A binder to this site on an HMA domain-containing protein from Xanthomonadaceae had to cover a chemically mixed surface. Leucine, isoleucine and proline side chains lay among several carboxylates and an arginine, spread over helix, strand and loop, so nonpolar surface had to be buried without stranding the neighbouring charges. The binder was a 119-residue nanobody. All structures and changes in binding described here came from a computational model that assessed predicted interfaces, and none was measured.

Target sequence: MTQFRISLSGTAPDLQVLEDALQDADPSVLLDIEPLSRVLRISTLLDEHSLLPALGRGGLSISAAQLERVPSECCGGCGG

Starting nanobody sequence: QVQLAETGGGLVQPGGARTLSCAASESISNFIYMGWYRQAPGKPRELVAEIWSEGPIFYGDSLKGRFTISRDNAANTVNLQMNNLAPEDTALYYCNALRRVRGRLRTYWGQGTQVTVSS

Residues were numbered sequentially along each chain, without an antibody numbering scheme. In the starting model, the nanobody's CDR3 lay against target D14, L15, Q16, E19, Q23, L31 and D32. CDR2 covered target I33 and P35 through R38, CDR1 also reached I33, and the framework met the target loop from G10 to A12. In each round, a script mutated the template, meaning the best design so far, and the variant was compared with it. Mutations always refer to the binder.

Round 1 introduced R100P and R104N in CDR3. R100 had formed a salt bridge with target D32, and R104 had rested against target Q23 and hydrogen-bonded to it. In this binder, the pair reduced predicted binding, and the starting design remained the template. The variant could not be placed reliably on the target. Removing two positive charges beside an acidic surface probably contributed, and proline may also have constrained the loop, but the effects could not be separated.

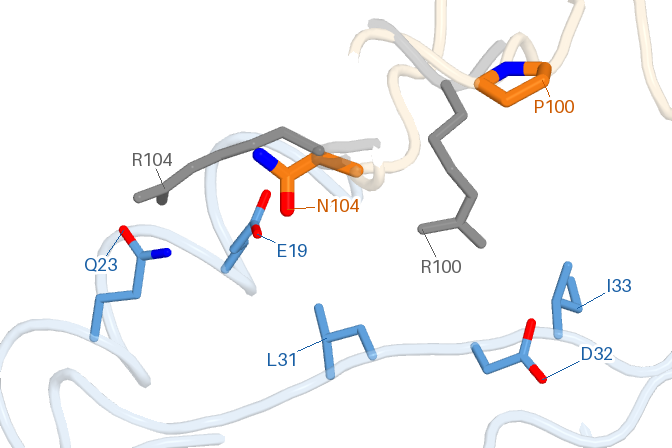
R100P and R104N near target E19, Q23 and D32, with old side chains in gray, new ones in orange and target residues in blue. Dashes in these pictures mark polar contacts in a single prediction; a bond that most other predictions lack is treated as absent in the text.

Round 2 tested E50W in CDR2, where the glutamate had lain against target R38 and formed a salt bridge with it. With E50W, computed binding came out stronger than for the template, and the mutation was carried forward. W50 contacted target A12 and I33 in a shifted pose. Binder P56 gained target P35 and binder R100 paired with target E19, while framework contacts with target G10 and T11 were lost. Nonpolar burial by the indole, together with the new pose, apparently outweighed the lost ion pair.

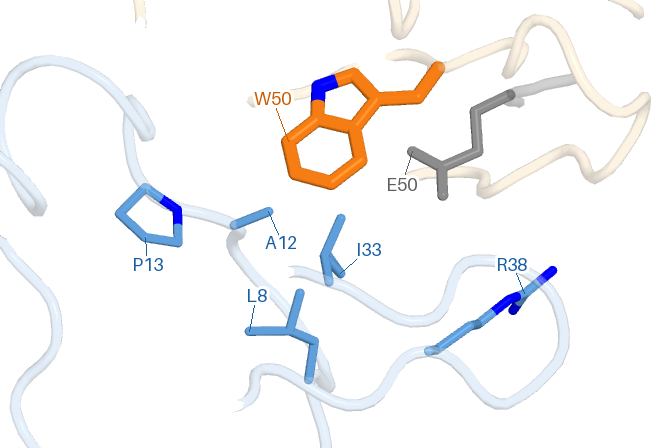
E50W with target A12, P13, I33 and R38.

Round 3 combined the reversion W50E with L105F in CDR3. W50 had touched target A12 and I33, while L105 had contacted target L15 and E19, with a backbone hydrogen bond to the latter. The binder with both mutations was predicted to outbind the template and replaced it. The pose moved again, and E50 recovered its salt bridge with target R38. F105 kept the backbone bond and spread across target L15, Q16, E19, L31, D32 and I33. Because this design differed from the start only by L105F, its advantage over the start belonged to the phenylalanine, which probably filled the space between helix and strand more completely than leucine.

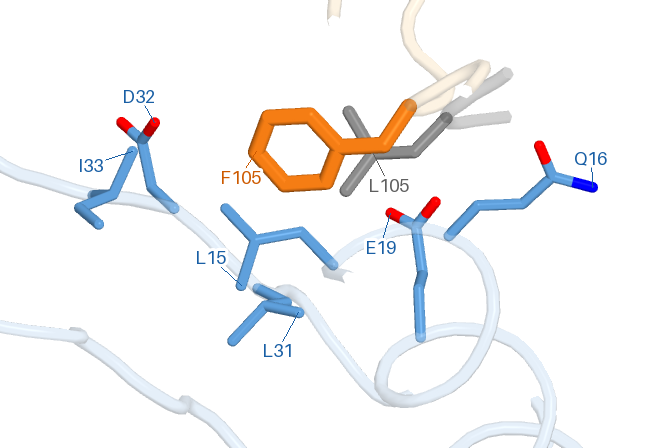
L105F among target L15, E19, L31, D32 and I33.

Round 4 made F105R, replacing the ring that lay over target L15, L31, I33 and their polar neighbours. The verdict from the model was likely much worse binding, so F105 was retained. No dependable arrangement of the complex emerged. Although target E19 and D32 were close, a charged guanidinium group was presumably a poor substitute for a ring covering aliphatic side chains.

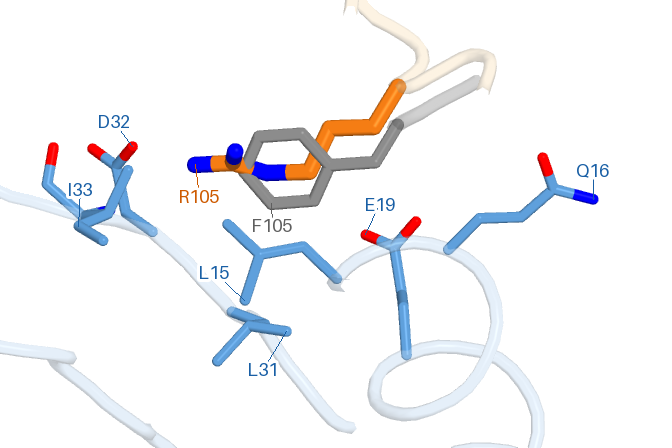
F105R laid onto the template's pose, with target L15, E19, L31, D32 and I33.

Round 5 paired F58Y in CDR2 with L98F in CDR3. F58 had lain against target R38, and L98 against target L15. Where these mutations were made, predicted affinity slipped, and neither was kept. Y58 contacted target S37 and R38 and hydrogen-bonded to the R38 backbone, while F98 reached target I33 as well as L15. However, the pose shifted, rearranging the framework contacts and breaking both a salt bridge between binder R104 and target E19 and the contact of binder E54 with target P35. These losses may have outweighed the local gains, though neither mutation could be singled out.

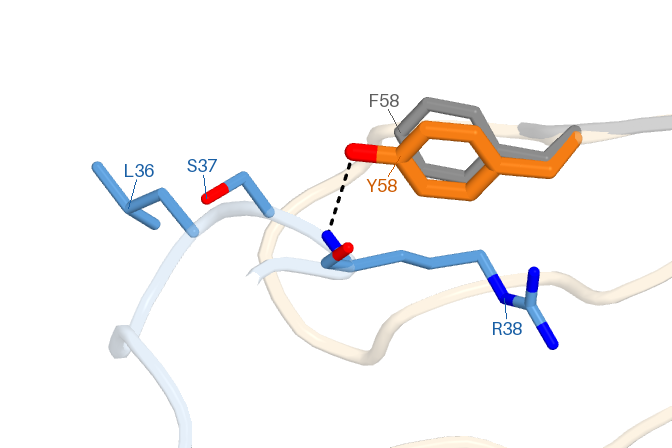
F58Y beside target L36, S37 and R38, with the template laid onto the variant's pose.

Round 6 examined F105Y, which added a hydroxyl to the ring lying between target L15 and the L31 to I33 strand. When assessed computationally, the binder underperformed the template, which stayed in place. Y105 formed new hydrogen bonds to target D32 and the I33 backbone and kept its backbone bond to E19, but it no longer packed against Q16 or E19. The new bonds possibly failed to repay the desolvation of the hydroxyl and the lost contact with the helix.

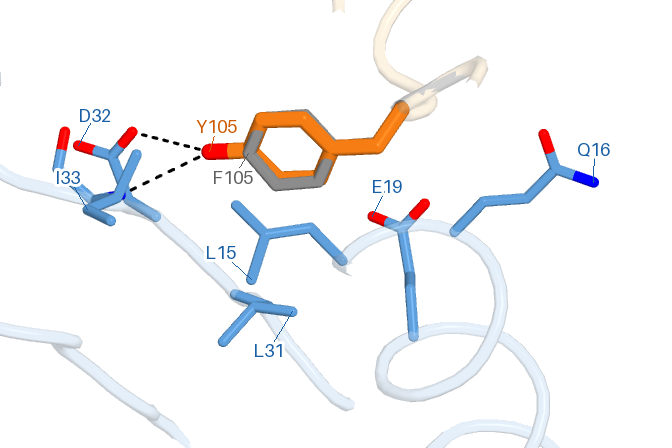
F105Y with target L15, Q16, E19, D32 and I33.

Round 7 introduced E54D in CDR2 and F105L in CDR3. E54 had touched target P35, and F105 had bridged the target's helix and strand. In this binder, the combination sharply reduced predicted binding and was discarded. The model found no convincing binding mode. Leucine presumably gave up the ring's broader coverage, but L105 had supported an interface in the starting design, so the shorter aspartate at position 54 probably contributed too.

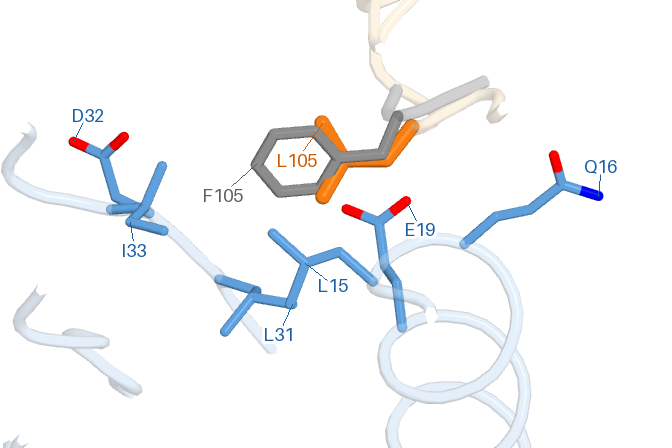
F105L with target L15, E19, L31 and I33.

Round 8 tested T107E in CDR3. The threonine had contacted and hydrogen-bonded to target D14, while its backbone bonded to target Q16. With T107E, computed binding came out far weaker than for the template, and the mutation was dropped. The nanobody's position on the target became uncertain. The simplest explanation was that a hydrogen-bond donor had been replaced by a carboxylate that repelled D14.

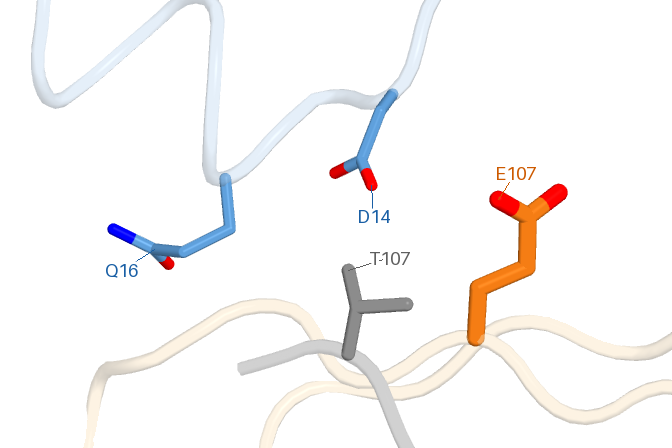
T107E beside target D14 and Q16.

Round 9 combined L98N and R100Y in CDR3. L98 had rested on target L15, and R100 had engaged both the side chain of target D32 and the backbone of L31. The binder with these mutations fell far below the template in predicted binding and was not retained. It yielded no trustworthy model of the complex. Either a polar amide facing L15 or the loss of the salt bridge could have been responsible.

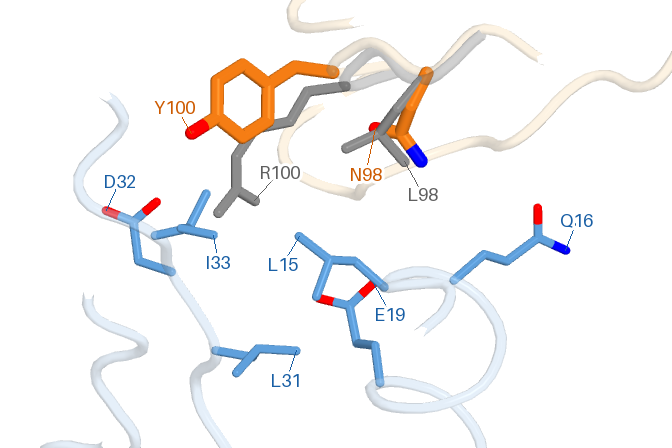
L98N and R100Y laid onto the template's pose, near target L15, L31 and D32.

Round 10 made G103I at a CDR3 position that had only grazed target E19. The prediction, in short, was likely worse binding, and glycine was kept. I103 had similarly marginal contact with E19, so the contacts did not explain the result. A β-branched residue may have restricted a loop conformation that glycine allowed.

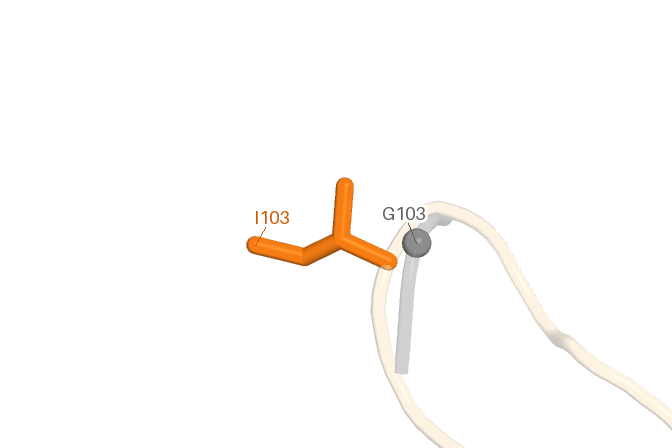
G103I, with no target residue close enough to be drawn.

Round 11 introduced W52Y in CDR2 and T107Q in CDR3. W52 had covered target I33 and P35, and T107 had interacted with target D14 and Q16. With these mutations in place, predicted affinity climbed, and both entered the template. Y52 contacted target P35 and R38. Q107 lay against target D14, preserved the backbone bond to Q16 and exchanged the hydrogen bond to D14 for one to the L15 backbone. Binder Y37, L47 and P56 also gained contacts with target A12, G10 and P35, respectively. Glutamine offered the reach of glutamate with a neutral hydrogen-bond donor, which plausibly suited the vicinity of D14, although the gain could not be assigned to either mutation alone.

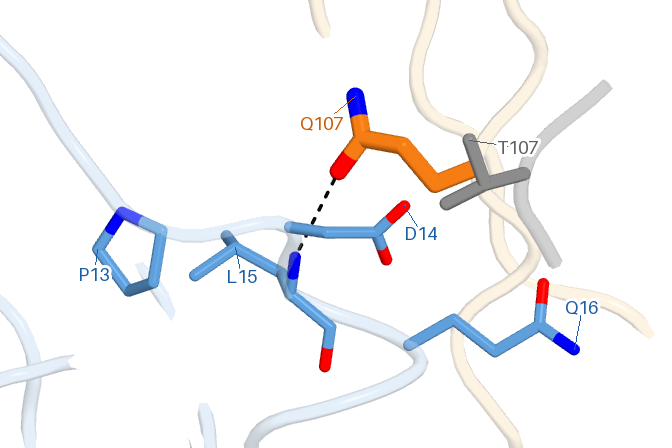
T107Q with target D14, L15 and Q16.

Round 12 paired E54H in CDR2 with L98E in CDR3, at positions that had contacted target P35 and L15, respectively. On assessment by the model, the binder greatly underperformed the template, and both mutations were rejected. The complex could not be modelled with confidence. A carboxylate against L15, near an already acidic helix, was a plausible cause, but the histidine's share remained unknown.

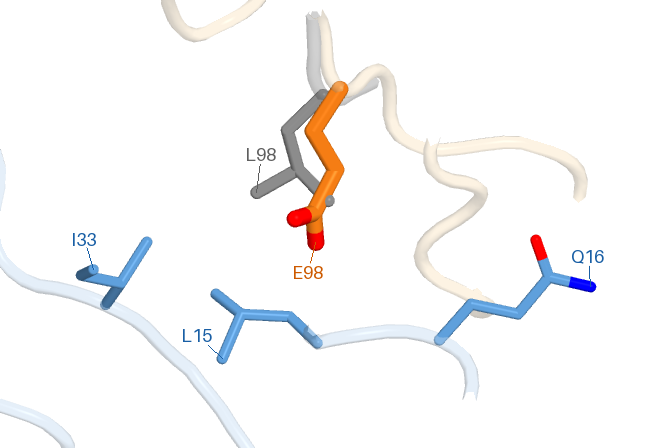
L98E laid onto the template's pose, with target L15, Q16 and I33.

Round 13 tested F58W in CDR2 with R99I in CDR3. F58 had lain along target S37 and R38, whereas R99 had made no persistent contact with the target. In this binder, the pair boosted predicted binding and was carried forward. W58 kept the contacts with S37 and R38 and added a hydrogen bond to the backbone of target P35, presumably through its indole NH. I99 likewise stayed out of the interface. The tryptophan offered the more visible explanation, but an indirect effect of I99 on the loop could not be excluded.

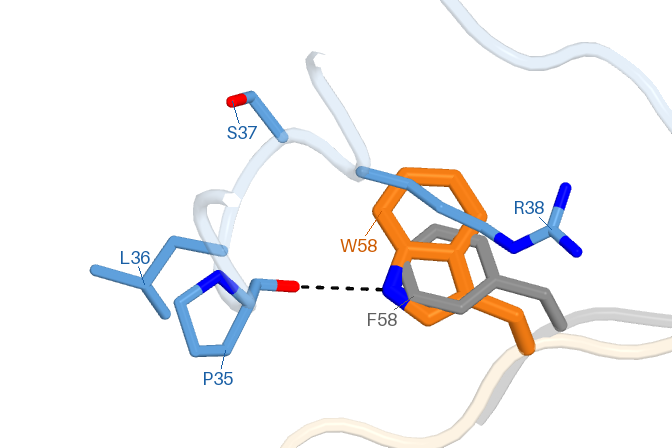
F58W with target P35, L36, S37 and R38.

Round 14 combined F105I and R106K in CDR3. In this template, F105 had contacted target L15, E19, L31 and D32, and R106 had only brushed target Q16. With these mutations, computed binding came out weaker, and the template was unchanged. I105 kept the backbone bond to E19 and touched L15, Q16, E19 and L31 but did not reach D32, while K106 remained peripheral. Poorer coverage of the strand by the shorter side chain was a reasonable, though unisolated, cause.

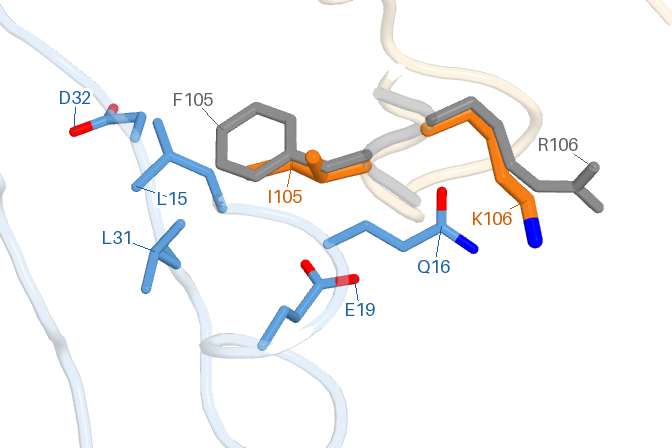
F105I and R106K near target L15, Q16, E19, L31 and D32.

Round 15 introduced G103D with F105I. The glycine had lain at the margin of target E19, and the phenylalanine had extended from target L15 to D32. The binder with this pair was predicted to underperform the template by a wide margin and was set aside. D103 touched target L30, I105 again fell short of D32, and the framework lost hydrogen bonds to target T11 and A12 while gaining one to R38. The larger drop than in round 14 suggested an added cost from removing glycine or placing an acid near the target's carboxylates, although the two variants also differed at position 106.

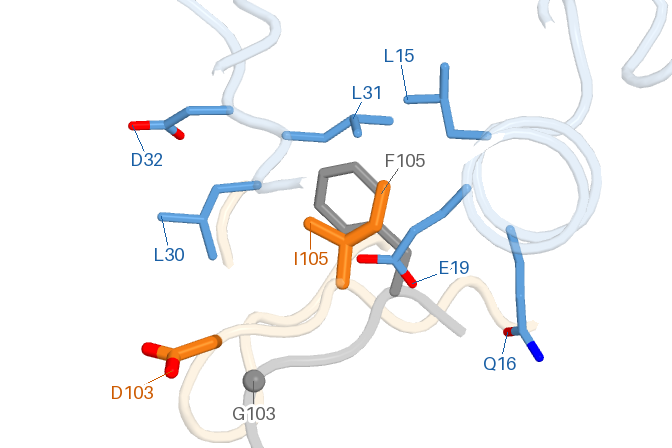
G103D and F105I with target L15, E19, L30, L31 and D32.

Round 16 made W58R, replacing the indole that had lain on target S37 and R38 and bonded to the P35 backbone. The modelled outcome was likely much worse binding, and W58 stayed. No reliable placement of the binder was obtained. Arginine removed the aromatic surface and probably set one positive charge against another at R38.

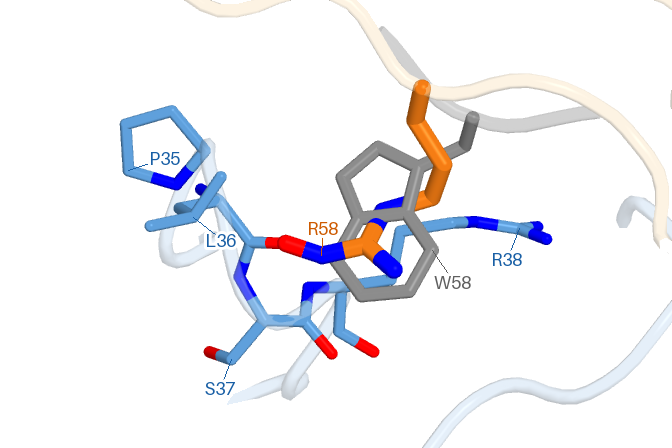
W58R beside target P35, S37 and R38.

Round 17 examined Y33H in CDR1, where the tyrosine had made only glancing contact with target L15. Where Y33H was made, predicted affinity slipped, and the tyrosine was retained. H33 had no sustained contact with the target. So small a change in contacts explained little, although the larger ring may have helped support the binder's loops.

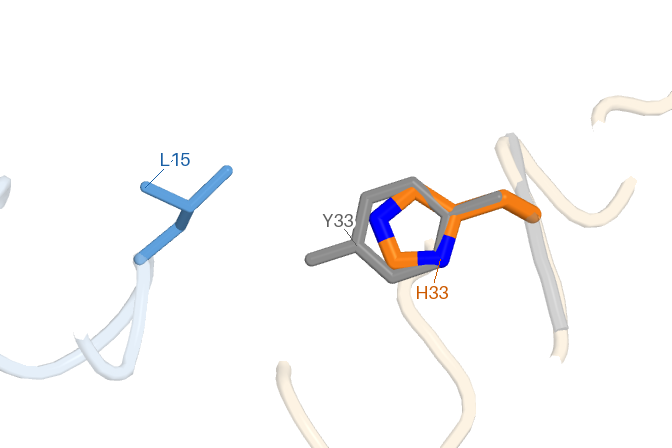
Y33H near target L15.

The best design overall was the one from round 13, which differed from the start by W52Y, F58W, R99I, L105F and T107Q. Its modelled interface was confident, and its predicted binding was far better than that of the starting nanobody.

Final nanobody sequence: QVQLAETGGGLVQPGGARTLSCAASESISNFIYMGWYRQAPGKPRELVAEIYSEGPIWYGDSLKGRFTISRDNAANTVNLQMNNLAPEDTALYYCNALIRVRGRFRQYWGQGTQVTVSS

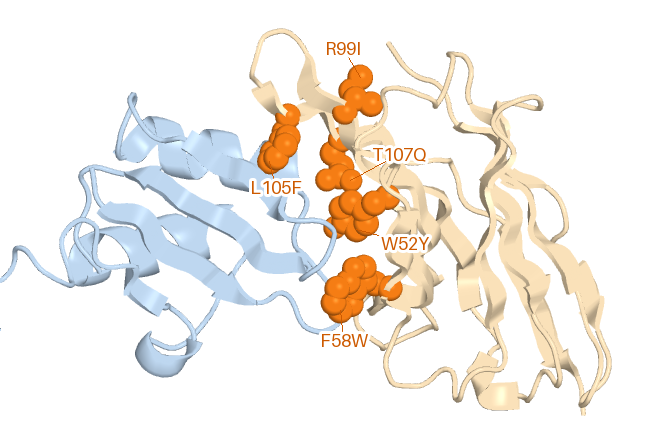
The whole final complex, with the target in pale blue, the binder in pale orange and the side chains that differ from the start as orange spheres.

Taken together, the predictions favored a CDR3 with a nonpolar centre and basic flanks. Phenylalanine was the preferred residue at binder position 105, over target L15 and L31, with L98 also covering L15. Binder R100 paired with target E19 and D32, and R104 with E19 and D20, although neither was mutated alone. Beside target D14, the better designs had a neutral hydrogen-bonding side chain at position 107, glutamine in the best, and framework W109 also bonded to D14.

In CDR2, the models favored aromatic residues, with Y52 on target I33 and P35 and W58 along S37 and R38, while E54 and P56 lay against P35. E50 paired with target R38, although tryptophan had improved predicted binding there in the starting background. Framework Y37 and L47 held the target's G10 to A12 loop. The predictions argued against arginine at positions 58 or 105, glutamate at 107, a hydroxyl on the ring at 105, and replacement of G103 or Y33. Less directly, they disfavored polar residues at 98, aliphatic residues at 105, and changes to E54 or the interface arginines. Additional hydrogen bonds did not by themselves ensure better predicted binding when other contacts were lost.